# Shaping a nanobody against a bacterial DUF4242 protein

The surface we are looking at belongs to a bacterial DUF4242 domain-containing protein. It combines parts of two helices, short stretches of strand, and loops rich in glycine and proline, offering both nonpolar patches and exposed backbone.

Here is the target: MPKFLIEREIPGAGNLSTQELQAISQKSCSVLQSMGPQIQWVQSYVTGDKIYCVYIAPNEETIREHASQGGFPANRVSEIKSMIDPTTAE

And here is our starting nanobody: QVQLVESGGGLVQPGGSLRLSCVASGFTLSNIQINWFRQAPGKEREFVAGVLLKIDVTYYADSVKGRFTVSRDDAKNTVYLQMNSLKPEDTGVYYCKRSRDSGGDDLWGQGTQVTVSS

Structure prediction before any mutation:
Amino acid sequence: MPKFLIEREIPGAGNLSTQELQAISQKSCSVLQSMGPQIQWVQSYVTGDKIYCVYIAPNEETIREHASQGGFPANRVSEIKSMIDPTTAE
Amino acid sequence: QVQLVESGGGLVQPGGSLRLSCVASGFTLSNIQINWFRQAPGKEREFVAGVLLKIDVTYYADSVKGRFTVSRDDAKNTVYLQMNSLKPEDTGVYYCKRSRDSGGDDLWGQGTQVTVSS
């Protein structure tokens, strides 16, 4: 099943409190529960002005439906075609 | 047909207050992200404040925390920016922006001028 990288522009995201991040996470999980097992949240990386999310889903439409139901921005959605690390150099 | 319209700007003395409005036409605000930006003459547009409307999470630039507050009136399809304790450095044109994918493509309003001077 494909993986996607989602860029979410939330200016000042790096300064969101633990409570605010919890609210975002709870909403995401609630939406995921209603959408069923076809979409899975892997993890997210909170940076200064963006949250980068990695999801497993059948297609981009499913990713954007999750964003729509949660009220989250999905400014760019990219299918992850492959992953590389230092072992790829071998 | 879809647009955002800002209003409520004006001239105010330091320490004063203004409330800006961002009214949406052609779509509903209640489930989207709205951000406020400002641009002073000769400067880049900068983030001021924003909200994830679905879950009521607000966030602010450090320069405005404790002075500015975002709120909404769903019946009027409007997001507000309450600006208190205004300073000369708050002077600029204020824009509201809808982010791509809670209601389509990125959408900017035309802006409203805020001038803070003695």
């Amino acid at each position: 099943m494909p993986k996607f990288l989602i860029e979410r522009e939330i200016p000042g995201a790096g300064n969101l409190s633990t409570q605010e991040l919890q609210a975002i996470s709870q909403k995401s999980c609630s939406v995921l529960q209603s959408m069923g097992p076809q979409i899975q949240w892997v993890q997210s990386y909170v940076t200064g002005d963006k949250i980068y999310c990695v999801y497993i889903a059948p297609n981009e439409e499913t990713i954007r439906e999750h964003a729509s139901q949660g009220g989250f921005p999905a400014n760019r959605v990219s299918e992850i075609k492959s992953m590389i690390d230092p072992t790829t150099a071998e | 047909q879809v647009q955002l319209v800002e209003s409520g700007g004006g001239l105010v003395q330091p320490g004063g207050s203004l409330r800006l409005s961002c009214v949406a036409s052609g779509f509903t605000l209640s489930n989207i992200q709205i951000n406020w930006f400002r641009q002073a003459p000769g400067k880049e547009r900068e983030f001021v404040a924003g909200v994830l409307l679905k879950i009521d999470v607000t966030y602010y630039a450090d320069s405005v925390k404790g002075r500015f507050t975002v709120s909404r009136d769903d019946a009027k399809n409007t997001v507000y920016l309450q600006m208190n304790s205004l300073k000369p450095e708050d002077t600029g044109v204020y824009y509201c922006k809808r982010s791509r994918d809670s209601g389509g493509d990125d959408l900017w309003g035309q802006g409203t001028q805020v001038t803070v001077s003695s």

All structures and binding effects here are computed, and nothing has been measured. Residues are numbered sequentially along each chain, rather than by an antibody scheme. Mutations are always in the binder, and I will flag target residues as we go.

## 1. L29S

We begin in CDR1 with L29S, replacing a leucine that has no steady target contact. Predicted binding is better than that of the starting nanobody, so this becomes the parent sequence, the one we build on.

The serine makes no steady contact either, but binder I32 now meets target G71 and P73, and binder L52 reaches target I10. Like-charge encounters with target K27 and R64 disappear. The benefit is probably indirect.

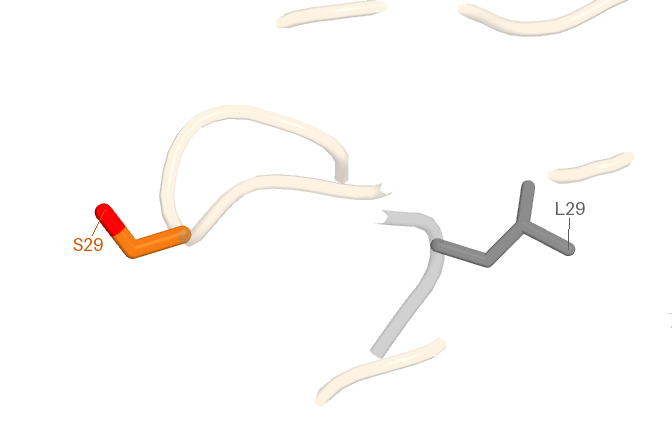
L29S, with the old binder overlaid on the new pose: old side chain gray, new orange, and no target residues (blue elsewhere) near enough to draw. Dashes in these pictures mark polar contacts in a single prediction; the text counts only contacts that most of the models share.

## 2. K54H, I55W, D101L

Binder K54 hydrogen-bonds to the backbone of target S68, binder I55 rests against target A23, I24, K27 and F72, and binder D101 hydrogen-bonds to target S68. We evaluate K54H, I55W and D101L, which greatly hurt predicted binding.

No reliable pose emerges. Tryptophan may be too bulky beside the target helix, though we cannot separate the three mutations.

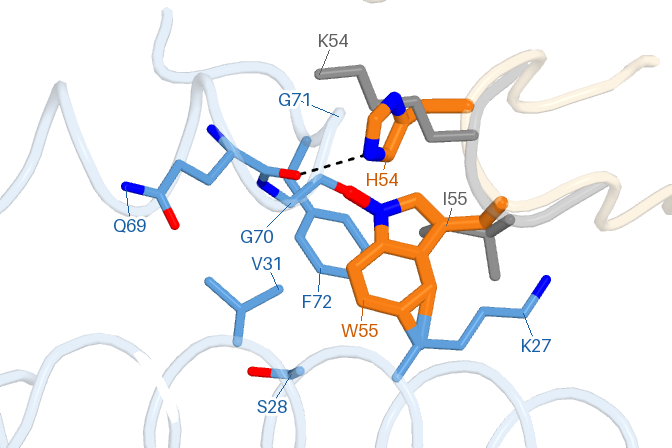
I55W and K54H with target K27, G70 and F72.

## 3. L52S, K54H, V57M

Now K54H joins L52S and V57M. The old leucine touches target I10 and I24, and the valine target E20 and I24. Following these mutations, the binder is expected to bind far less tightly.

It cannot be placed confidently, perhaps because serine leaves the target's isoleucines uncovered.

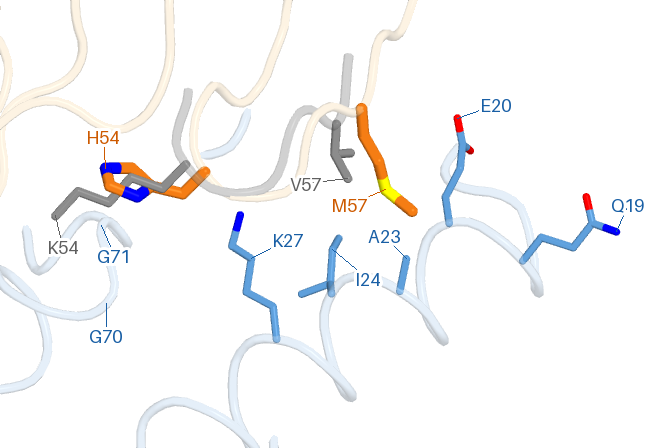
K54H and V57M with target E20, I24 and G70.

## 4. L52Y, I55L, Y59H

L52Y and I55L change two residues touching target I24, while Y59H replaces a ring lying against target I10 and P11. Modelled binding is much worse than that of the parent sequence.

Without a dependable pose, we can only suspect crowding at binder position 52 or poorer nonpolar cover from histidine.

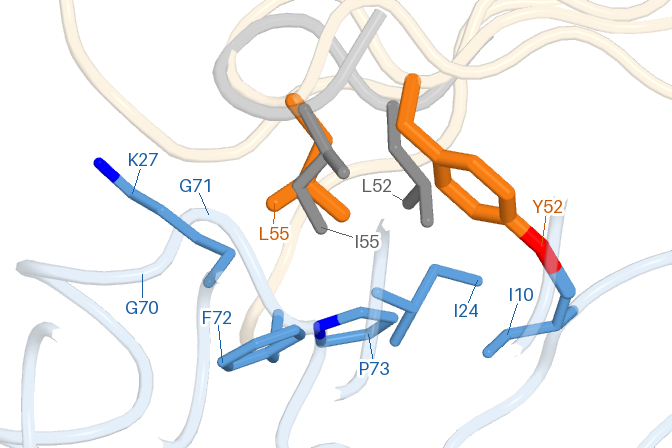
I55L and L52Y with target I10, I24 and F72.

## 5. K54S, I55L, D101L

K54S and D101L remove two side chains that hydrogen-bond to target S68, and I55L reshapes the helix contact. Together they neither help nor hurt predicted binding, and we keep the parent sequence.

Serine only grazes target G70 and G71. However, binder L101 covers target G71, F72 and P73 and forms a backbone hydrogen bond with target A74, while binder N31 bonds to target S68. Gains plausibly offset losses.

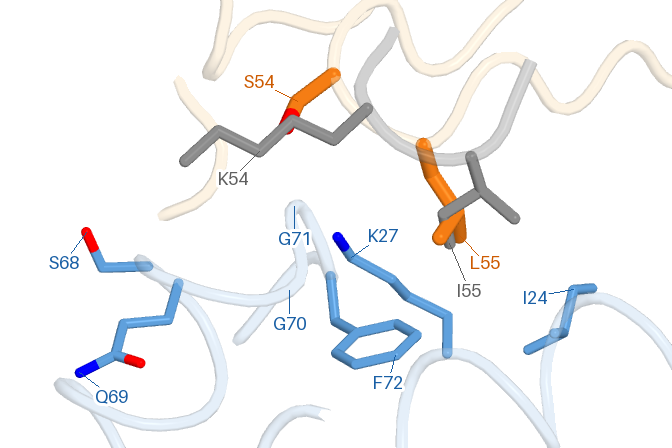
I55L and K54S with target I24, K27 and S68.

## 6. Q33S, L52R, V57Y

Binder Q33 hydrogen-bonds to the backbone of target E9 and touches target P73. Q33S shortens it, while L52R and V57Y enlarge two neighbors of target I24. This variant is predicted to bind far more weakly.

Its placement is uncertain, but burying arginine against isoleucines would probably be costly.

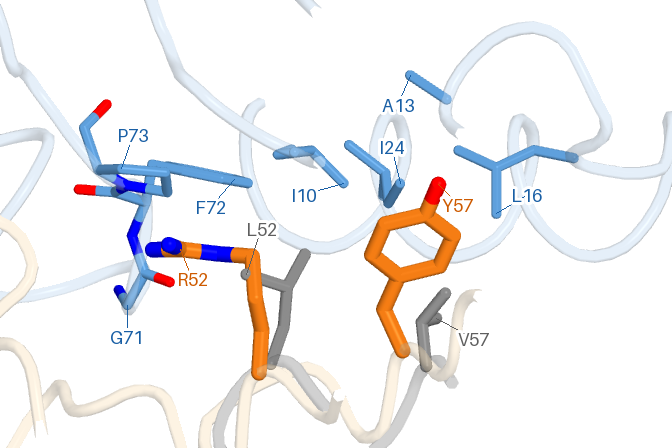
V57Y and L52R, overlaid on the earlier design's pose, with target I10, L16 and I24.

## 7. Q33V, L52Q, Y59V

Q33V, L52Q and Y59V alter residues that together grip target E9, I10 and P11. Computed binding falls far below that of the parent sequence.

There are no trustworthy contacts to inspect. Valine can supply neither glutamine's hydrogen bond nor tyrosine's broad face, and either loss could matter.

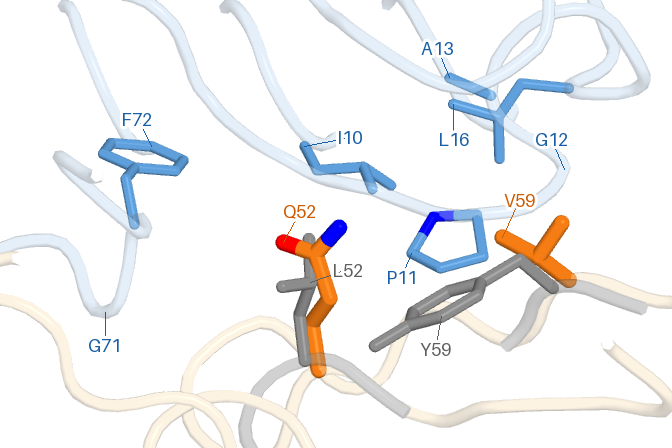
Y59V and L52Q with target I10, P11 and G12.

## 8. Q33R, L52K, Y59R

Q33R, L52K and Y59R put positive charges at those same positions, facing target E9 through P11. On evaluation, they severely hurt predicted binding.

No convincing complex forms. Although target E9 is acidic, its nonpolar neighbors probably compensate poorly for stripping water from these charges.

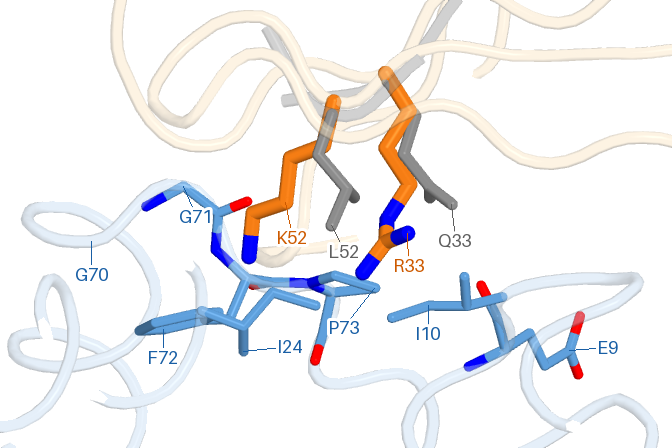
Q33R and L52K, overlaid on the earlier design's pose, with target E9, I10 and P73.

## 9. K54R, V57I, T58E

K54R changes the lysine bonded to target S68, V57I the valine against target E20 and I24, and T58E a threonine skimming target L16 and E20. The variant is expected to bind about as tightly as the parent sequence, which stays.

Arginine keeps the hydrogen bond, isoleucine keeps both partners, and glutamate remains peripheral. The new residues seem to do much the same jobs.

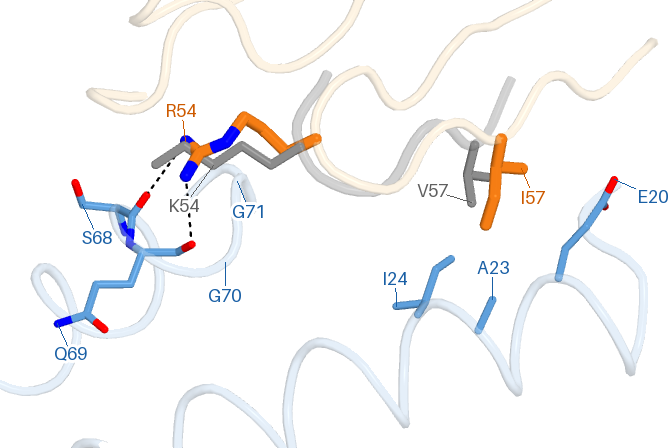
K54R and V57I with target E20, I24 and S68.

## 10. I32Y, K54R, T58F

Here K54R comes with T58F at the periphery and I32Y, replacing an isoleucine against target G71 and P73. Predicted binding is worse than that of the parent sequence.

Tyrosine hydrogen-bonds to target S68 but loses target P73, and arginine now lacks its hydrogen bond. Since K54R was tolerated before, the added aromatics may be disturbing the fit.

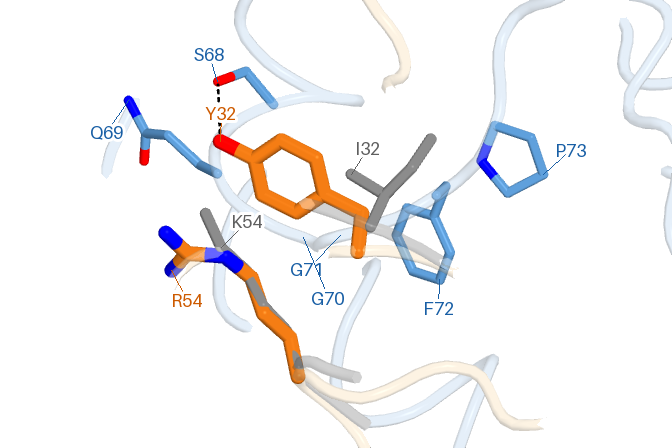
K54R and I32Y with target S68, G71 and P73.

## 11. S29D, L52F, D101Y

S29D changes a residue without steady contacts, L52F the leucine against target I10 and I24, and D101Y a partner of target S68. In the computation, they hurt binding badly.

The pose is unresolved. As with L52Y, a ring may not fit where leucine does.

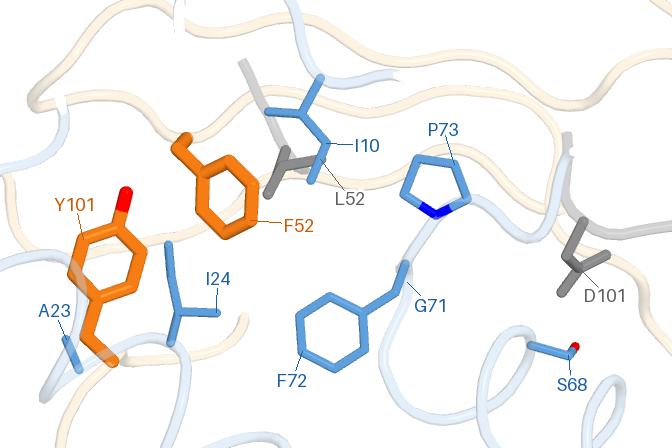
L52F and D101Y with target I10, I24 and S68.

## 12. K54Y, I55M, Y59V

K54Y, I55M and Y59V replace residues contacting target S68, I24 and P11, respectively. Afterward, the nanobody is predicted to hold on far less tightly.

Again we have no credible pose, even with binder L52 intact. Y59V appears in a second large setback, suggesting that this position needs a broad side chain.

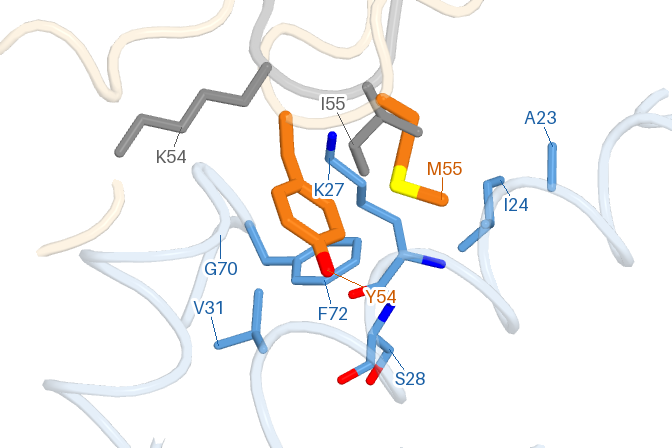
I55M and K54Y with target I24, K27 and F72.

## 13. S29H, I32M, D101Y

S29H sits off the interface, I32M replaces a contact with target G71 and P73, and D101Y one with target S68. Modelled binding is poorer than that of the parent sequence.

Tyrosine gains contacts along target G71 to P73, but methionine finds no steady partner. Binder K54 loses its hydrogen bond, and like charges again approach target K27 and R64. Those costs apparently outweigh the gains.

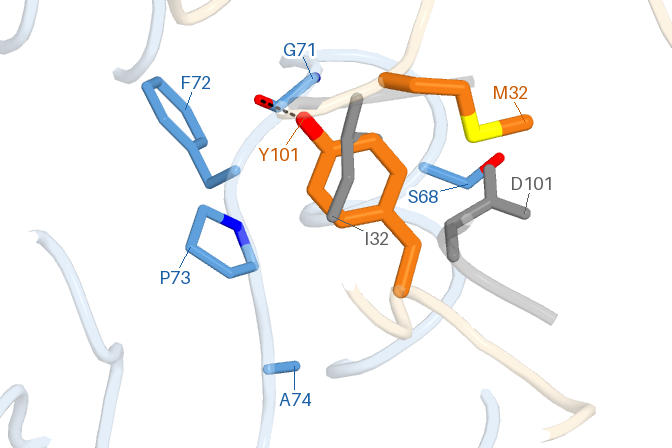
D101Y and I32M with target G71, F72 and P73.

## 14. I34T, L52I, Y59W

I34T changes a residue with no steady contact, L52I the leucine on target I10 and I24, and Y59W the tyrosine on target I10 and P11. These mutations help predicted binding, and all three join L29S in the parent sequence.

Tryptophan spreads across target I10, G12 and L16 and hydrogen-bonds to the backbone of target P11 and G12. Binder I52 keeps only target I24, while binder N35 and F37 reach target P11. The larger ring is a likely contributor, though its effect is not isolated.

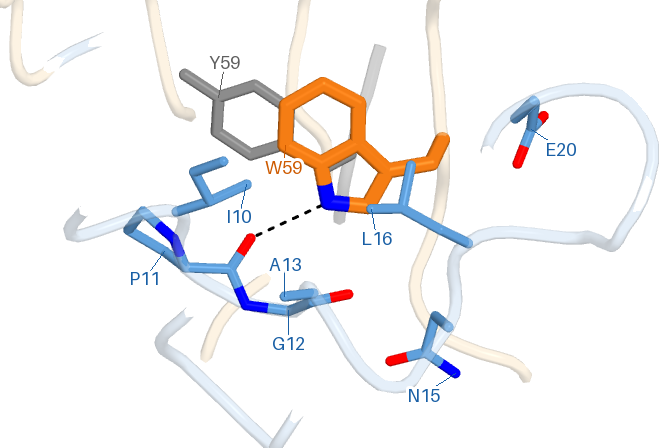
Y59W with target I10, P11, G12 and L16.

## 15. I32S, I55V, W59Y

I32S shrinks a residue covering target G71 to P73, I55V trims one touching target I24 and K27, and W59Y restores tyrosine beside target P11. This binder is expected to bind much less tightly than the new parent sequence.

Valine retains both partners, but serine merely brushes target G71, and tyrosine lacks tryptophan's hydrogen bonds. The two weakened loop contacts are the likelier causes.

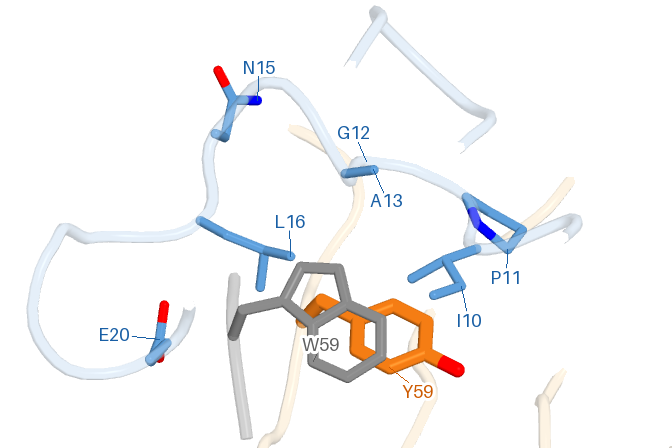
W59Y with target I10, P11, G12 and L16.

## 16. I52L, I55V

I52L and I55V change two isoleucines touching target I24, the second also meeting target K27. Predicted binding is better than that of the parent sequence, and we keep both.

Leucine still touches target I24, while valine adds target A23 and F72. Binder K54 trades contact with target K27 for target G70. The pair may let CDR2 settle more snugly.

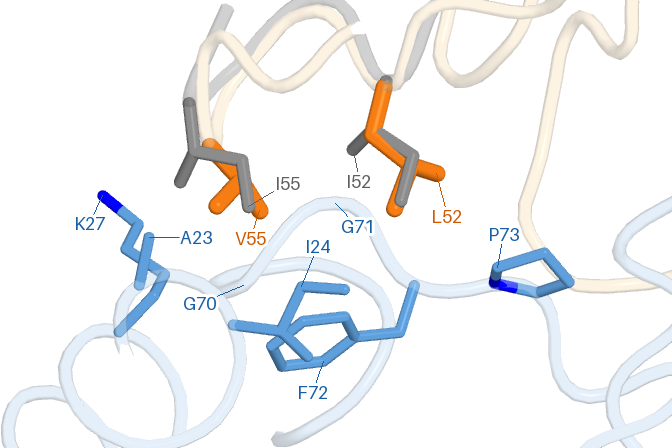
I55V and I52L with target A23, I24, K27 and F72.

## What this target wants

That variant is our best overall. It carries L29S, I34T, I55V and Y59W, with a confidently modelled interface and far better predicted binding than the start.

Its sequence is: QVQLVESGGGLVQPGGSLRLSCVASGFTSSNIQTNWFRQAPGKEREFVAGVLLKVDVTWYADSVKGRFTVSRDDAKNTVYLQMNSLKPEDTGVYYCKRSRDSGGDDLWGQGTQVTVSS

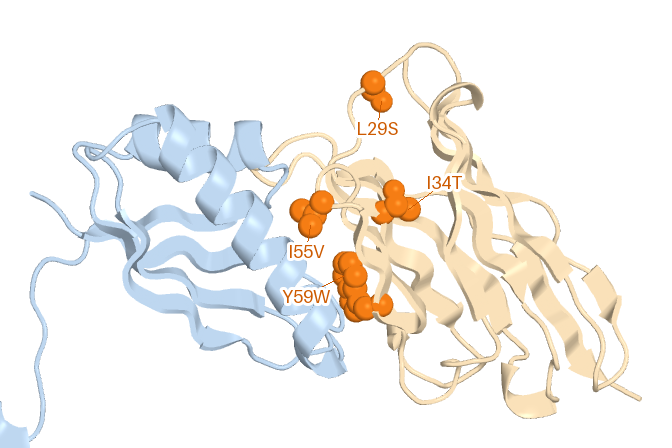
The final complex, with the target pale blue, the binder pale orange, and side chains that differ from the start as orange spheres.

The predictions favor tryptophan at binder position 59, supported by N35, F37 and F47, around the target's P11 loop. Against the target helix bearing I24, they favor compact aliphatic side chains: binder L52, V55 and V57. Binder I32 covers target G71 and F72, while binder Q33, K54 and S102 hydrogen-bond to target backbone, although position 54 tolerates some change. Away from the contacts, serine is preferred to leucine at binder position 29.

The predictions discourage polar, charged or aromatic residues at binder position 52, smaller or charged ones at 59, and replacing I32. Because those warnings come from combined mutations, treat each as an inference.